The binder covered a largely helical surface of an HTH AraC/XylS-type domain-containing protein from Belliella, where aromatic and aliphatic side chains lay among charged residues and loops. All structures and binding effects here were model predictions, so experiments might show otherwise.

Target: MHFIKNIYRFISNSKKKNLAKELKYLLEEEFVYTYPEFSLEFLEQKTGADQNLINQMLISEYQQSFYQLTRRMRINCLKKMVKKATEDTSLNEYLSLCGYADTEAMIRDLKIETGLDFEEFCRYSKDLNDRVGGDV

Starting minibinder: MSEEFKELLKKYGVDGEASPALLAFADFIYDSEPLQKYSEDEKAKIIVDEYNKRMGLDTSSNQ

Structure prediction before any mutation:
């Protein structure tokens, strides 16, 4: 008896509603996905809910698992910061600001979310500045 | 964010400067709820401190 499954039987709809609000607050108001330490364990410690329940709530609220949601939110953060960058700004400066520990992880996630590799992403930024190539 | 706040970022920034990356980070996080309880000067210091931590702790332990 006294198993984790028995504990879940006592979770009320009001408690699940409060967890969803807390997760949205952490993600949408505190931007905790930008921390390199961000993890399911991080959310478990912050909310007091176990990782399986957190992931189920994320799927319910965002239609994405923890890893999919983290990737999407981090790449969206990168996109917003790059729009404000000047030509002299290294995109590598934004890695850790969006929660990435290394460039390969960021490039992989960027490709998944946008279909672009890093060089293509930089070219599109230049093309938008100029609109037209040099031969019109 | 205000031009006054940008001057506060420079006050705590390296060499009296606020890089474009610091400005972008500050603009992204300025309206975050946890910062709303702090004065403008405290917000600027917190933001710069977090920025410097991330820039100094990116992938290798130097400490």
């Amino acid at each position: 008896m006294h198993f984790i499954k028995n504990i879940y039987r006592f979770i009320s709809n009001s408690k699940k509603k409060n967890l969803a609000k807390e997760l949205k607050y952490l993600l949408e108001e505190e931007f905790v996905y930008t921390y390199p330490e961000f993890s399911l364990e991080f959310l478990e410690q912050k909310t007091g809910a176990d990782q399986n329940l957190i992931n189920q709530m994320l799927i319910s609220e965002y239609q994405q698992s923890f890893y999919q949601l983290t990737r999407r939110m981090r790449i969206n953060c990168l996109k917003k910061m790059v729009k404000k960058a000047t030509e002299d700004t290294s995109l590598n400066e934004y890695l850790s600001l969006c929660g990435y520990a290394d460039t390969e992880a960021m490039i992989r996630d960027l490709k998944i979310e946008t279909g672009l590799d890093f060089e293509e992403f930089c070219r599109y930024s230049k093309d938008l500045n100029d609109r037209v190539g040099g031969d019109v | 964010m205000s031009e006054e706040f940008k001057e506060l970022l420079k006050k705590y920034g390296v060499d009296g400067e606020a890089s474009p990356a610091l400005l972008a980070f500050a603009d992204f996080i300025y309206d975050s709820e946890p910062l709303q309880k702090y004065s403008e000067d405290e917000k600027a210091k917190i933001i710069v401190d977090e920025y410097n931590k991330r820039m100094g702790l990116d992938t290798s332990s130097n400490q």

## Variant 1

Phe25→Ser with Glu33→Arg underperformed the starting design in silico. Binder Phe25 had rested against target Met81 and Leu97, while Glu33 touched target Tyr25 and shared a backbone hydrogen bond with Glu29. Serine probably covered the hydrophobic pair poorly, but no reliable pose emerged, and either substitution could have been responsible.

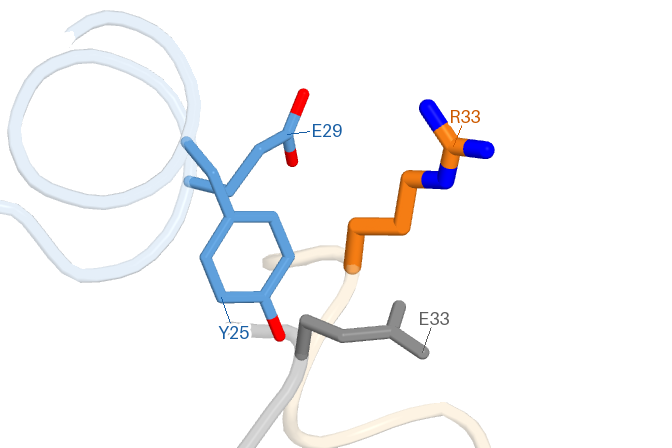
Glu33→Arg near target Tyr25 and Glu29, with the old side chain gray, the new one orange and target residues blue. In every panel, a dashed line is a polar contact in that particular model; the text follows the consensus of the predictions, so the two can differ.

## Variant 2

Asp27→Glu, Glu33→Met and Arg54→Met together were predicted to weaken binding greatly. Binder Asp27 had formed a salt bridge with target Lys84. Arg54 had hydrogen-bonded to the backbone of target Thr34, Ser96 and Leu97 while leaning on Tyr35. Glutamate retained the charge for the bridge, whereas methionine lacked arginine's hydrogen-bond donors.

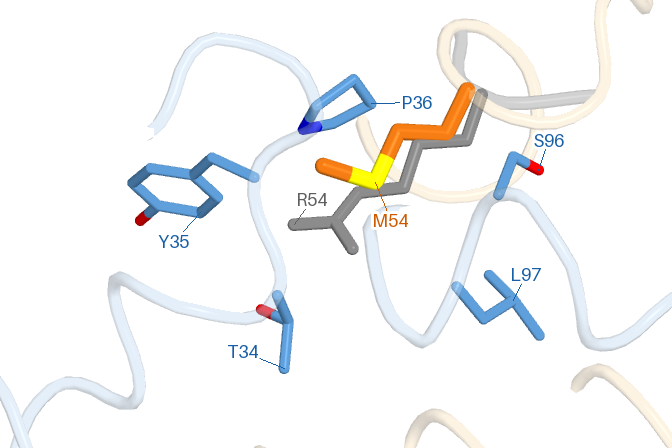
Arg54→Met, laid onto the earlier pose, near target Thr34, Tyr35, Ser96 and Leu97.

## Variant 3

Arg54→Ile alone had a strongly negative predicted effect, and the binder could not be placed with confidence. A short, branched hydrocarbon presumably could not replace a long side chain donating hydrogen bonds to the target's backbone carbonyls.

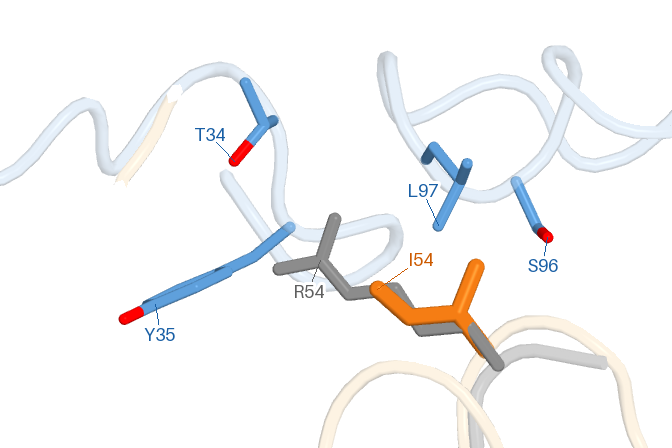
Arg54→Ile, laid onto the earlier pose, near target Thr34, Ser96 and Leu97.

## Variant 4

With Phe28→Leu and Glu33→Asp, the design was far less likely to bind, by the model. The binder's Phe28 ring had nestled among target Phe31, Cys77, Lys80 and Met81. Leucine may have underfilled that site, or the shorter aspartate may have lost touch with target Tyr25.

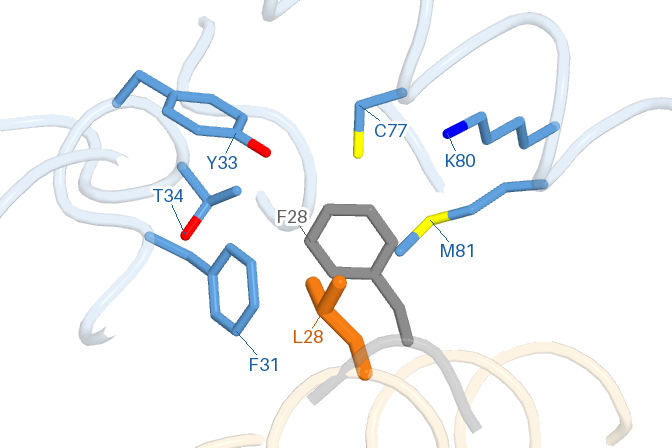
Phe28→Leu among target Phe31, Cys77, Lys80 and Met81.

## Variant 5

Arg54→Met by itself was predicted to be severely damaging, enough to account for variant 2. Methionine was long and flexible, so its showing suggested that the target backbone needed arginine's polar tip as well as its reach.

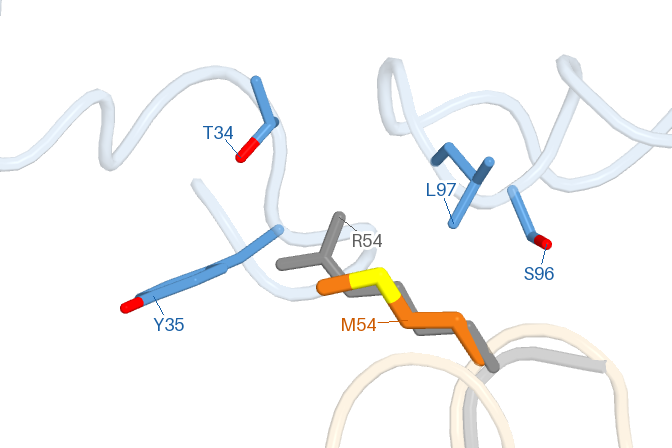
Arg54→Met, laid onto the earlier pose, near target Thr34, Tyr35, Ser96 and Leu97.

## Variant 6

Glu33→Tyr with Arg54→Lys underperformed badly in silico. Lysine kept the positive charge but lacked the broad guanidinium group that can span several backbone oxygens. Charge alone may have been insufficient, although the bulky tyrosine introduced near target Tyr25 clouded that reading.

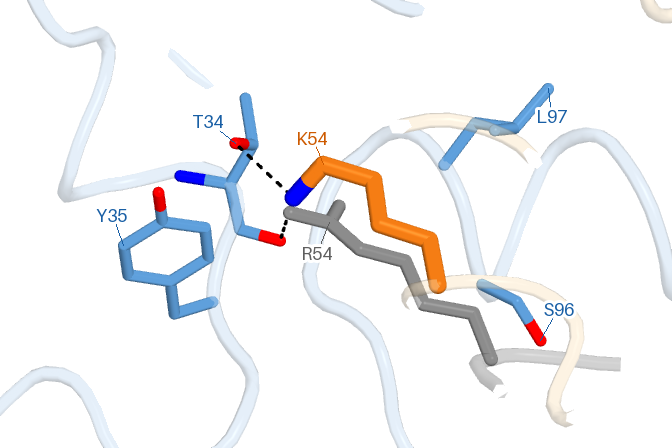
Arg54→Lys near target Thr34, Ser96 and Leu97.

## Variant 7

The predicted effect of Phe25→Asp, Phe28→Asn and Arg54→Leu was heavily negative. Polar groups replaced both rings that had met target Met81, and a nonpolar group replaced the donor to the target backbone. Each was a plausible mismatch, and their shares could not be separated.

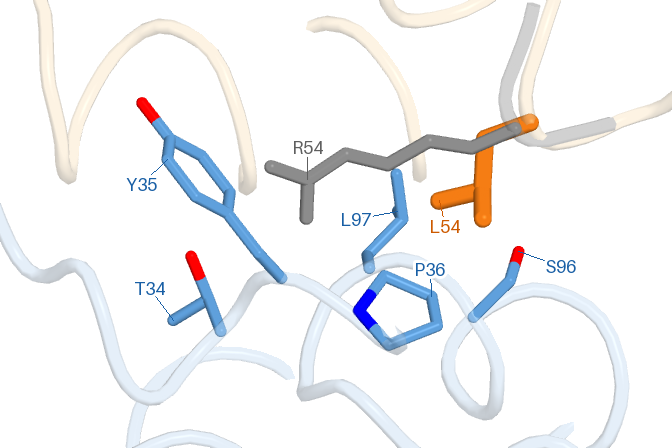
Arg54→Leu, laid onto the earlier pose, near target Thr34, Ser96 and Leu97.

## Variant 8

Pro20→Ala, Phe28→Leu and Pro34→Lys were jointly predicted to weaken binding. Binder Pro20 had only grazed target Thr86, Thr89 and Tyr94, and Pro34 had lain against Glu30. The recurrence of Leu28 in an unfavorable variant hinted that its site preferred a ring, without isolating the cause.

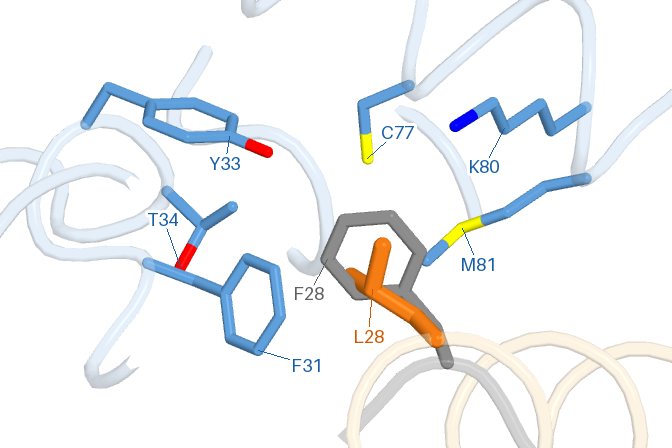
Phe28→Leu near target Phe31, Tyr33, Cys77 and Met81.

## Variant 9

Ala24→Val with Pro34→Arg made binding less likely, by the model. Binder Ala24 had sat against target Met81, where a branched side chain might have been crowded. With no dependable pose, a penalty from arginine near target Glu30 remained possible too.

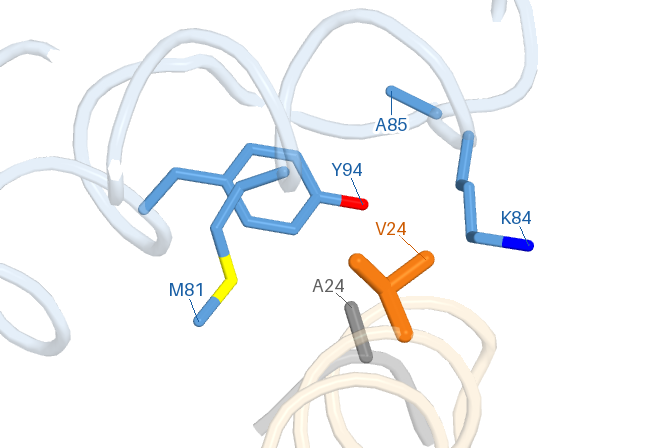
Ala24→Val near target Met81, Lys84, Ala85 and Tyr94.

## Variant 10

Asp27→Glu was predicted to be tolerated, with essentially no change, and was not carried forward. The longer acid kept the salt bridge to target Lys84 but no longer packed against it, while binder Pro20 settled onto target Thr86. Either acid apparently served.

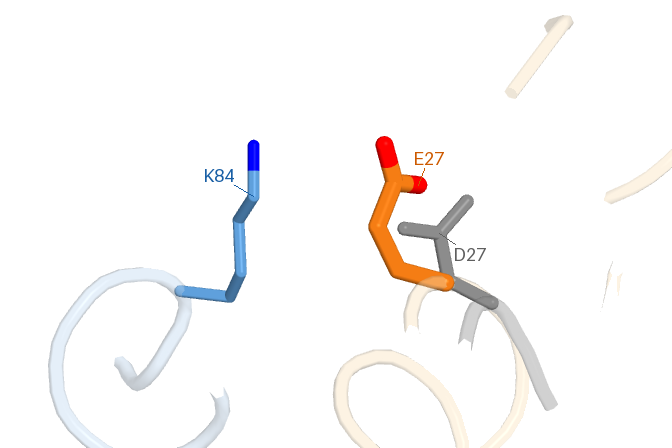
Asp27→Glu beside target Lys84.

## Variant 11

Ile29→His outperformed the starting design in silico and became the running best. Histidine lay against target Phe31 as isoleucine had, and binder Glu33 gained a hydrogen bond to target Tyr25. That bond, or a better fit between the rings, may have supplied the gain.

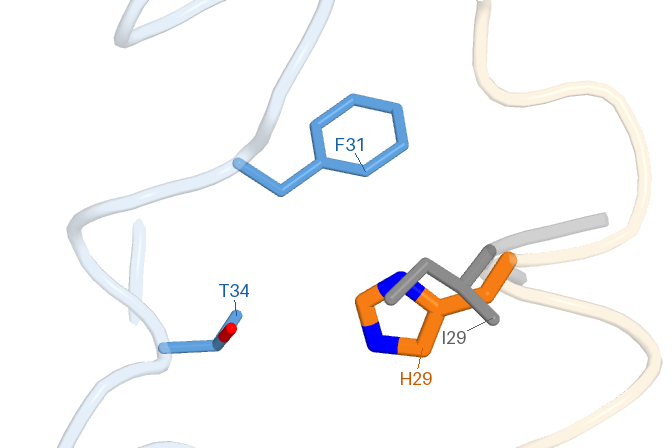
Ile29→His near target Phe31 and Thr34.

## Variant 12

Ala21→Val with Ser32→Asn was predicted to strengthen binding, and both joined the running best. Valine kept alanine's contacts with target Glu93 and Tyr94 and also reached Thr89. Asparagine stayed against target Phe31 and added a hydrogen bond to the Glu30 backbone. Either could have helped. Meanwhile, binder Glu33 lost its hydrogen bond to Tyr25 and paired backbones with target Glu29, with their negative charges close together.

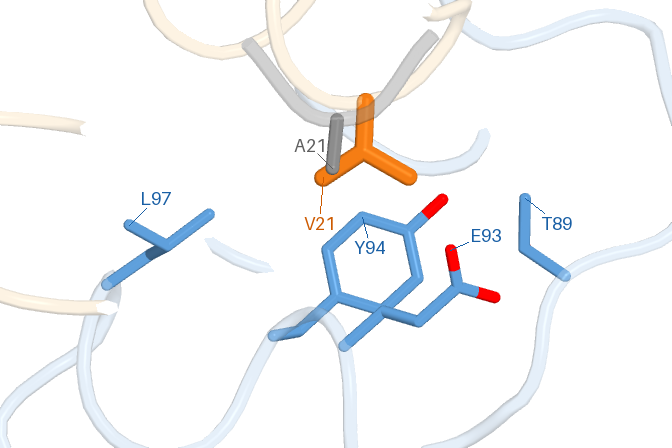
Ala21→Val near target Thr89, Glu93 and Tyr94.

## Variant 13

Glu33→Leu was predicted to be highly damaging relative to the running best. Glutamate had touched target Tyr25 and Glu29, and leucine should have relieved the repulsion from Glu29, yet no trustworthy pose remained. The contacts did not explain this, though the binder's loop may have needed a polar side chain here.

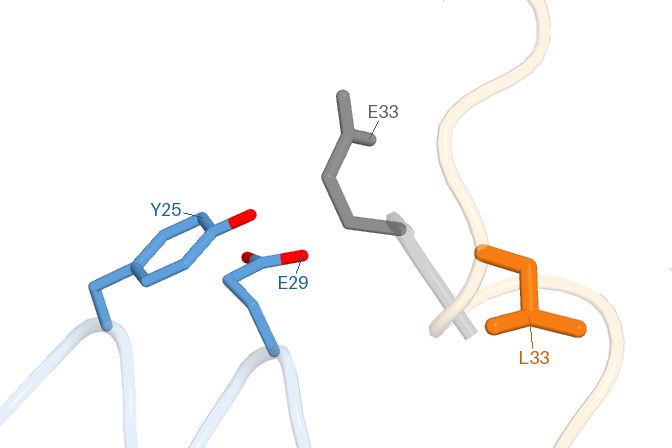
Glu33→Leu near target Tyr25 and Glu29.

## Variant 14

Pro34→Lys had a positive predicted effect and entered the running best. Lysine kept proline's contact with target Glu30, although it came near the like charge of target Lys46. A positive residue beside an acidic stretch, or a more flexible loop, may have outweighed that cost. In hindsight, it was an unlikely culprit in variant 8.

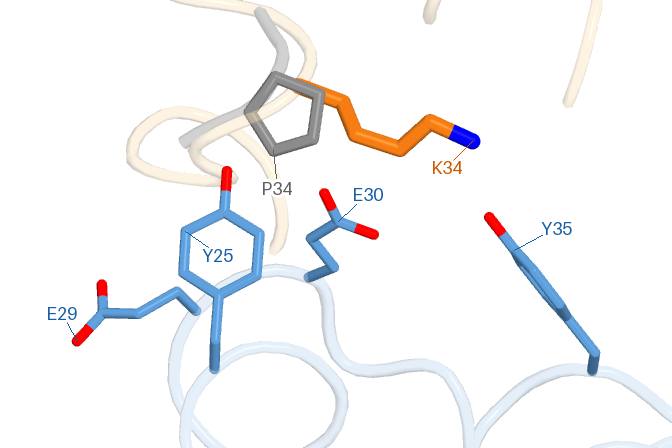
Pro34→Lys near target Glu29 and Glu30.

## Variant 15

Phe25→Leu, Asn32→Ala and Lys34→Ile together fell far below the running best in silico. Leucine offered less surface to target Met81 and Leu97, alanine had no amide for the Glu30 backbone, and isoleucine removed the positive charge near Glu30. Any of these might have mattered.

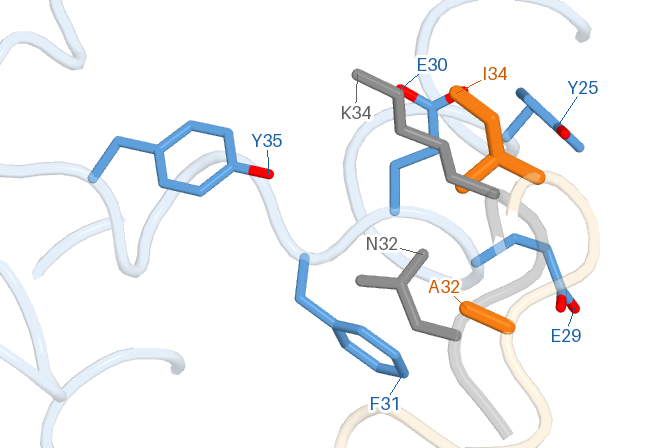
Asn32→Ala and Lys34→Ile near target Glu29, Glu30 and Phe31.

## Variant 16

Arg54→Glu was predicted to weaken binding sharply. In the running best, arginine had hydrogen-bonded to target Thr34 and the Leu97 backbone. A carboxylate could not donate those bonds and probably repelled the carbonyl oxygens.

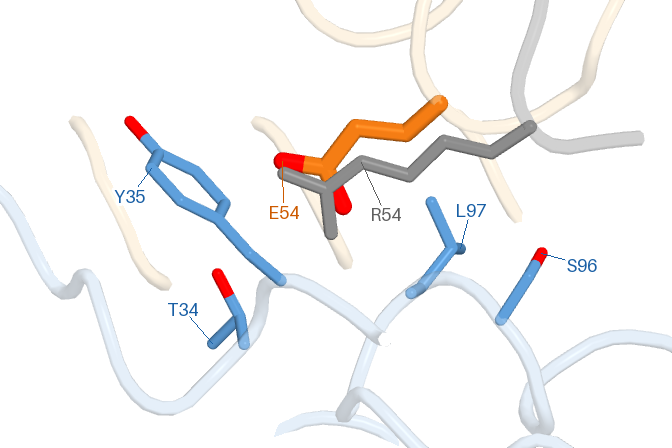
Arg54→Glu near target Thr34, Ser96 and Leu97.

## Variant 17

Pro20→Ser, Val21→Lys and Asn32→Ile left the design much less likely to bind, by the model. Binder Pro20 had by then lain against target Ala85 and Glu87. Serine may have loosened that contact, lysine may have fitted poorly against target Thr89 and Tyr94, and isoleucine gave up the amide that had bonded to the Glu30 backbone.

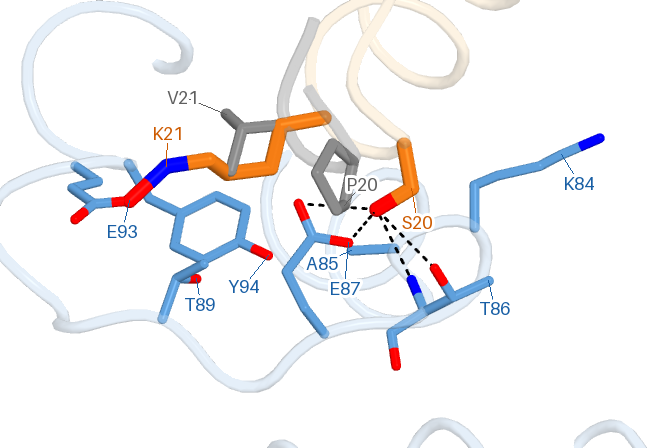
Val21→Lys and Pro20→Ser near target Ala85, Glu87, Thr89, Glu93 and Tyr94.

## Variant 18

Glu17→Lys, Glu33→Lys and Met55→Arg were predicted to be advantageous, and all were kept. Binder position 17 made no lasting target contact before or after. Lys33 preserved the packing on target Tyr25 and Glu29 and the backbone hydrogen bond, removing the like-charge pairing while staying polar, unlike leucine. Arg55 gave up methionine's contact with target Leu97 but stayed against Glu93. Better charge complementarity was a plausible reason, though no substitution could be credited alone.

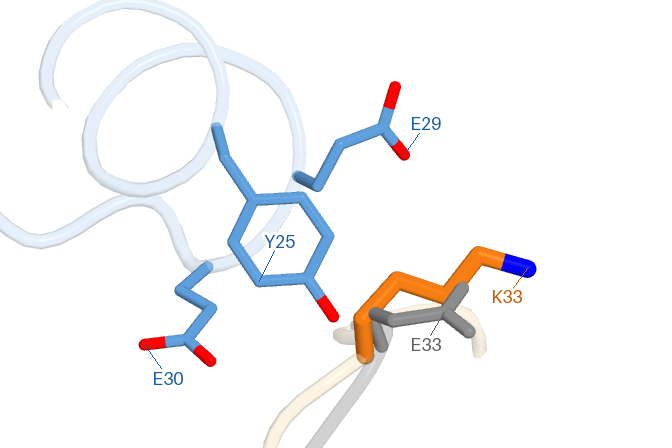
Glu33→Lys near target Tyr25, Glu29 and Glu30.

## The final design

Variant 18 was the overall best, far outperforming the start in silico with a confidently modelled interface. It carried Glu17→Lys, Ala21→Val, Ile29→His, Ser32→Asn, Glu33→Lys, Pro34→Lys and Met55→Arg.

Final sequence: MSEEFKELLKKYGVDGKASPVLLAFADFHYDNKKLQKYSEDEKAKIIVDEYNKRRGLDTSSNQ

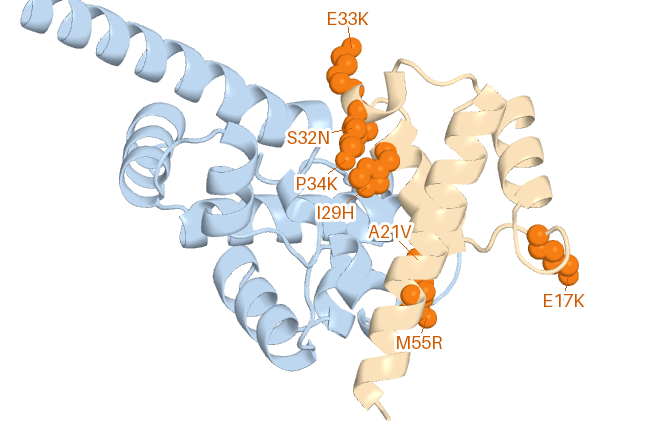
The final complex, with the target pale blue, the binder pale orange and side chains that differ from the start as orange spheres.

## What the target favored

The predictions most clearly favored arginine at binder position 54, bonding to the backbone of target Thr34, Ser96 and Leu97. Nonpolar and acidic replacements fared very poorly, as did the variant containing lysine. Binder Tyr51, Leu57 and Asp58 completed this region, against target Leu97, Pro36 and Ser96 respectively.

On the binder's second helix, the predictions favored Phe25 over target Met81 and Leu97, Phe28 against Phe31 and Cys77, and a small Ala24, although these were only changed alongside other positions. The best design also had valine at 21 against target Tyr94, histidine at 29 against Phe31, and an acid at 27 facing Lys84.

Opposite target Glu29 and Glu30, the predictions favored a polar, positively charged binder loop, with Asn32, Lys33 and Lys34. They argued against making that loop hydrophobic, shrinking the phenylalanines and, above all, replacing Arg54.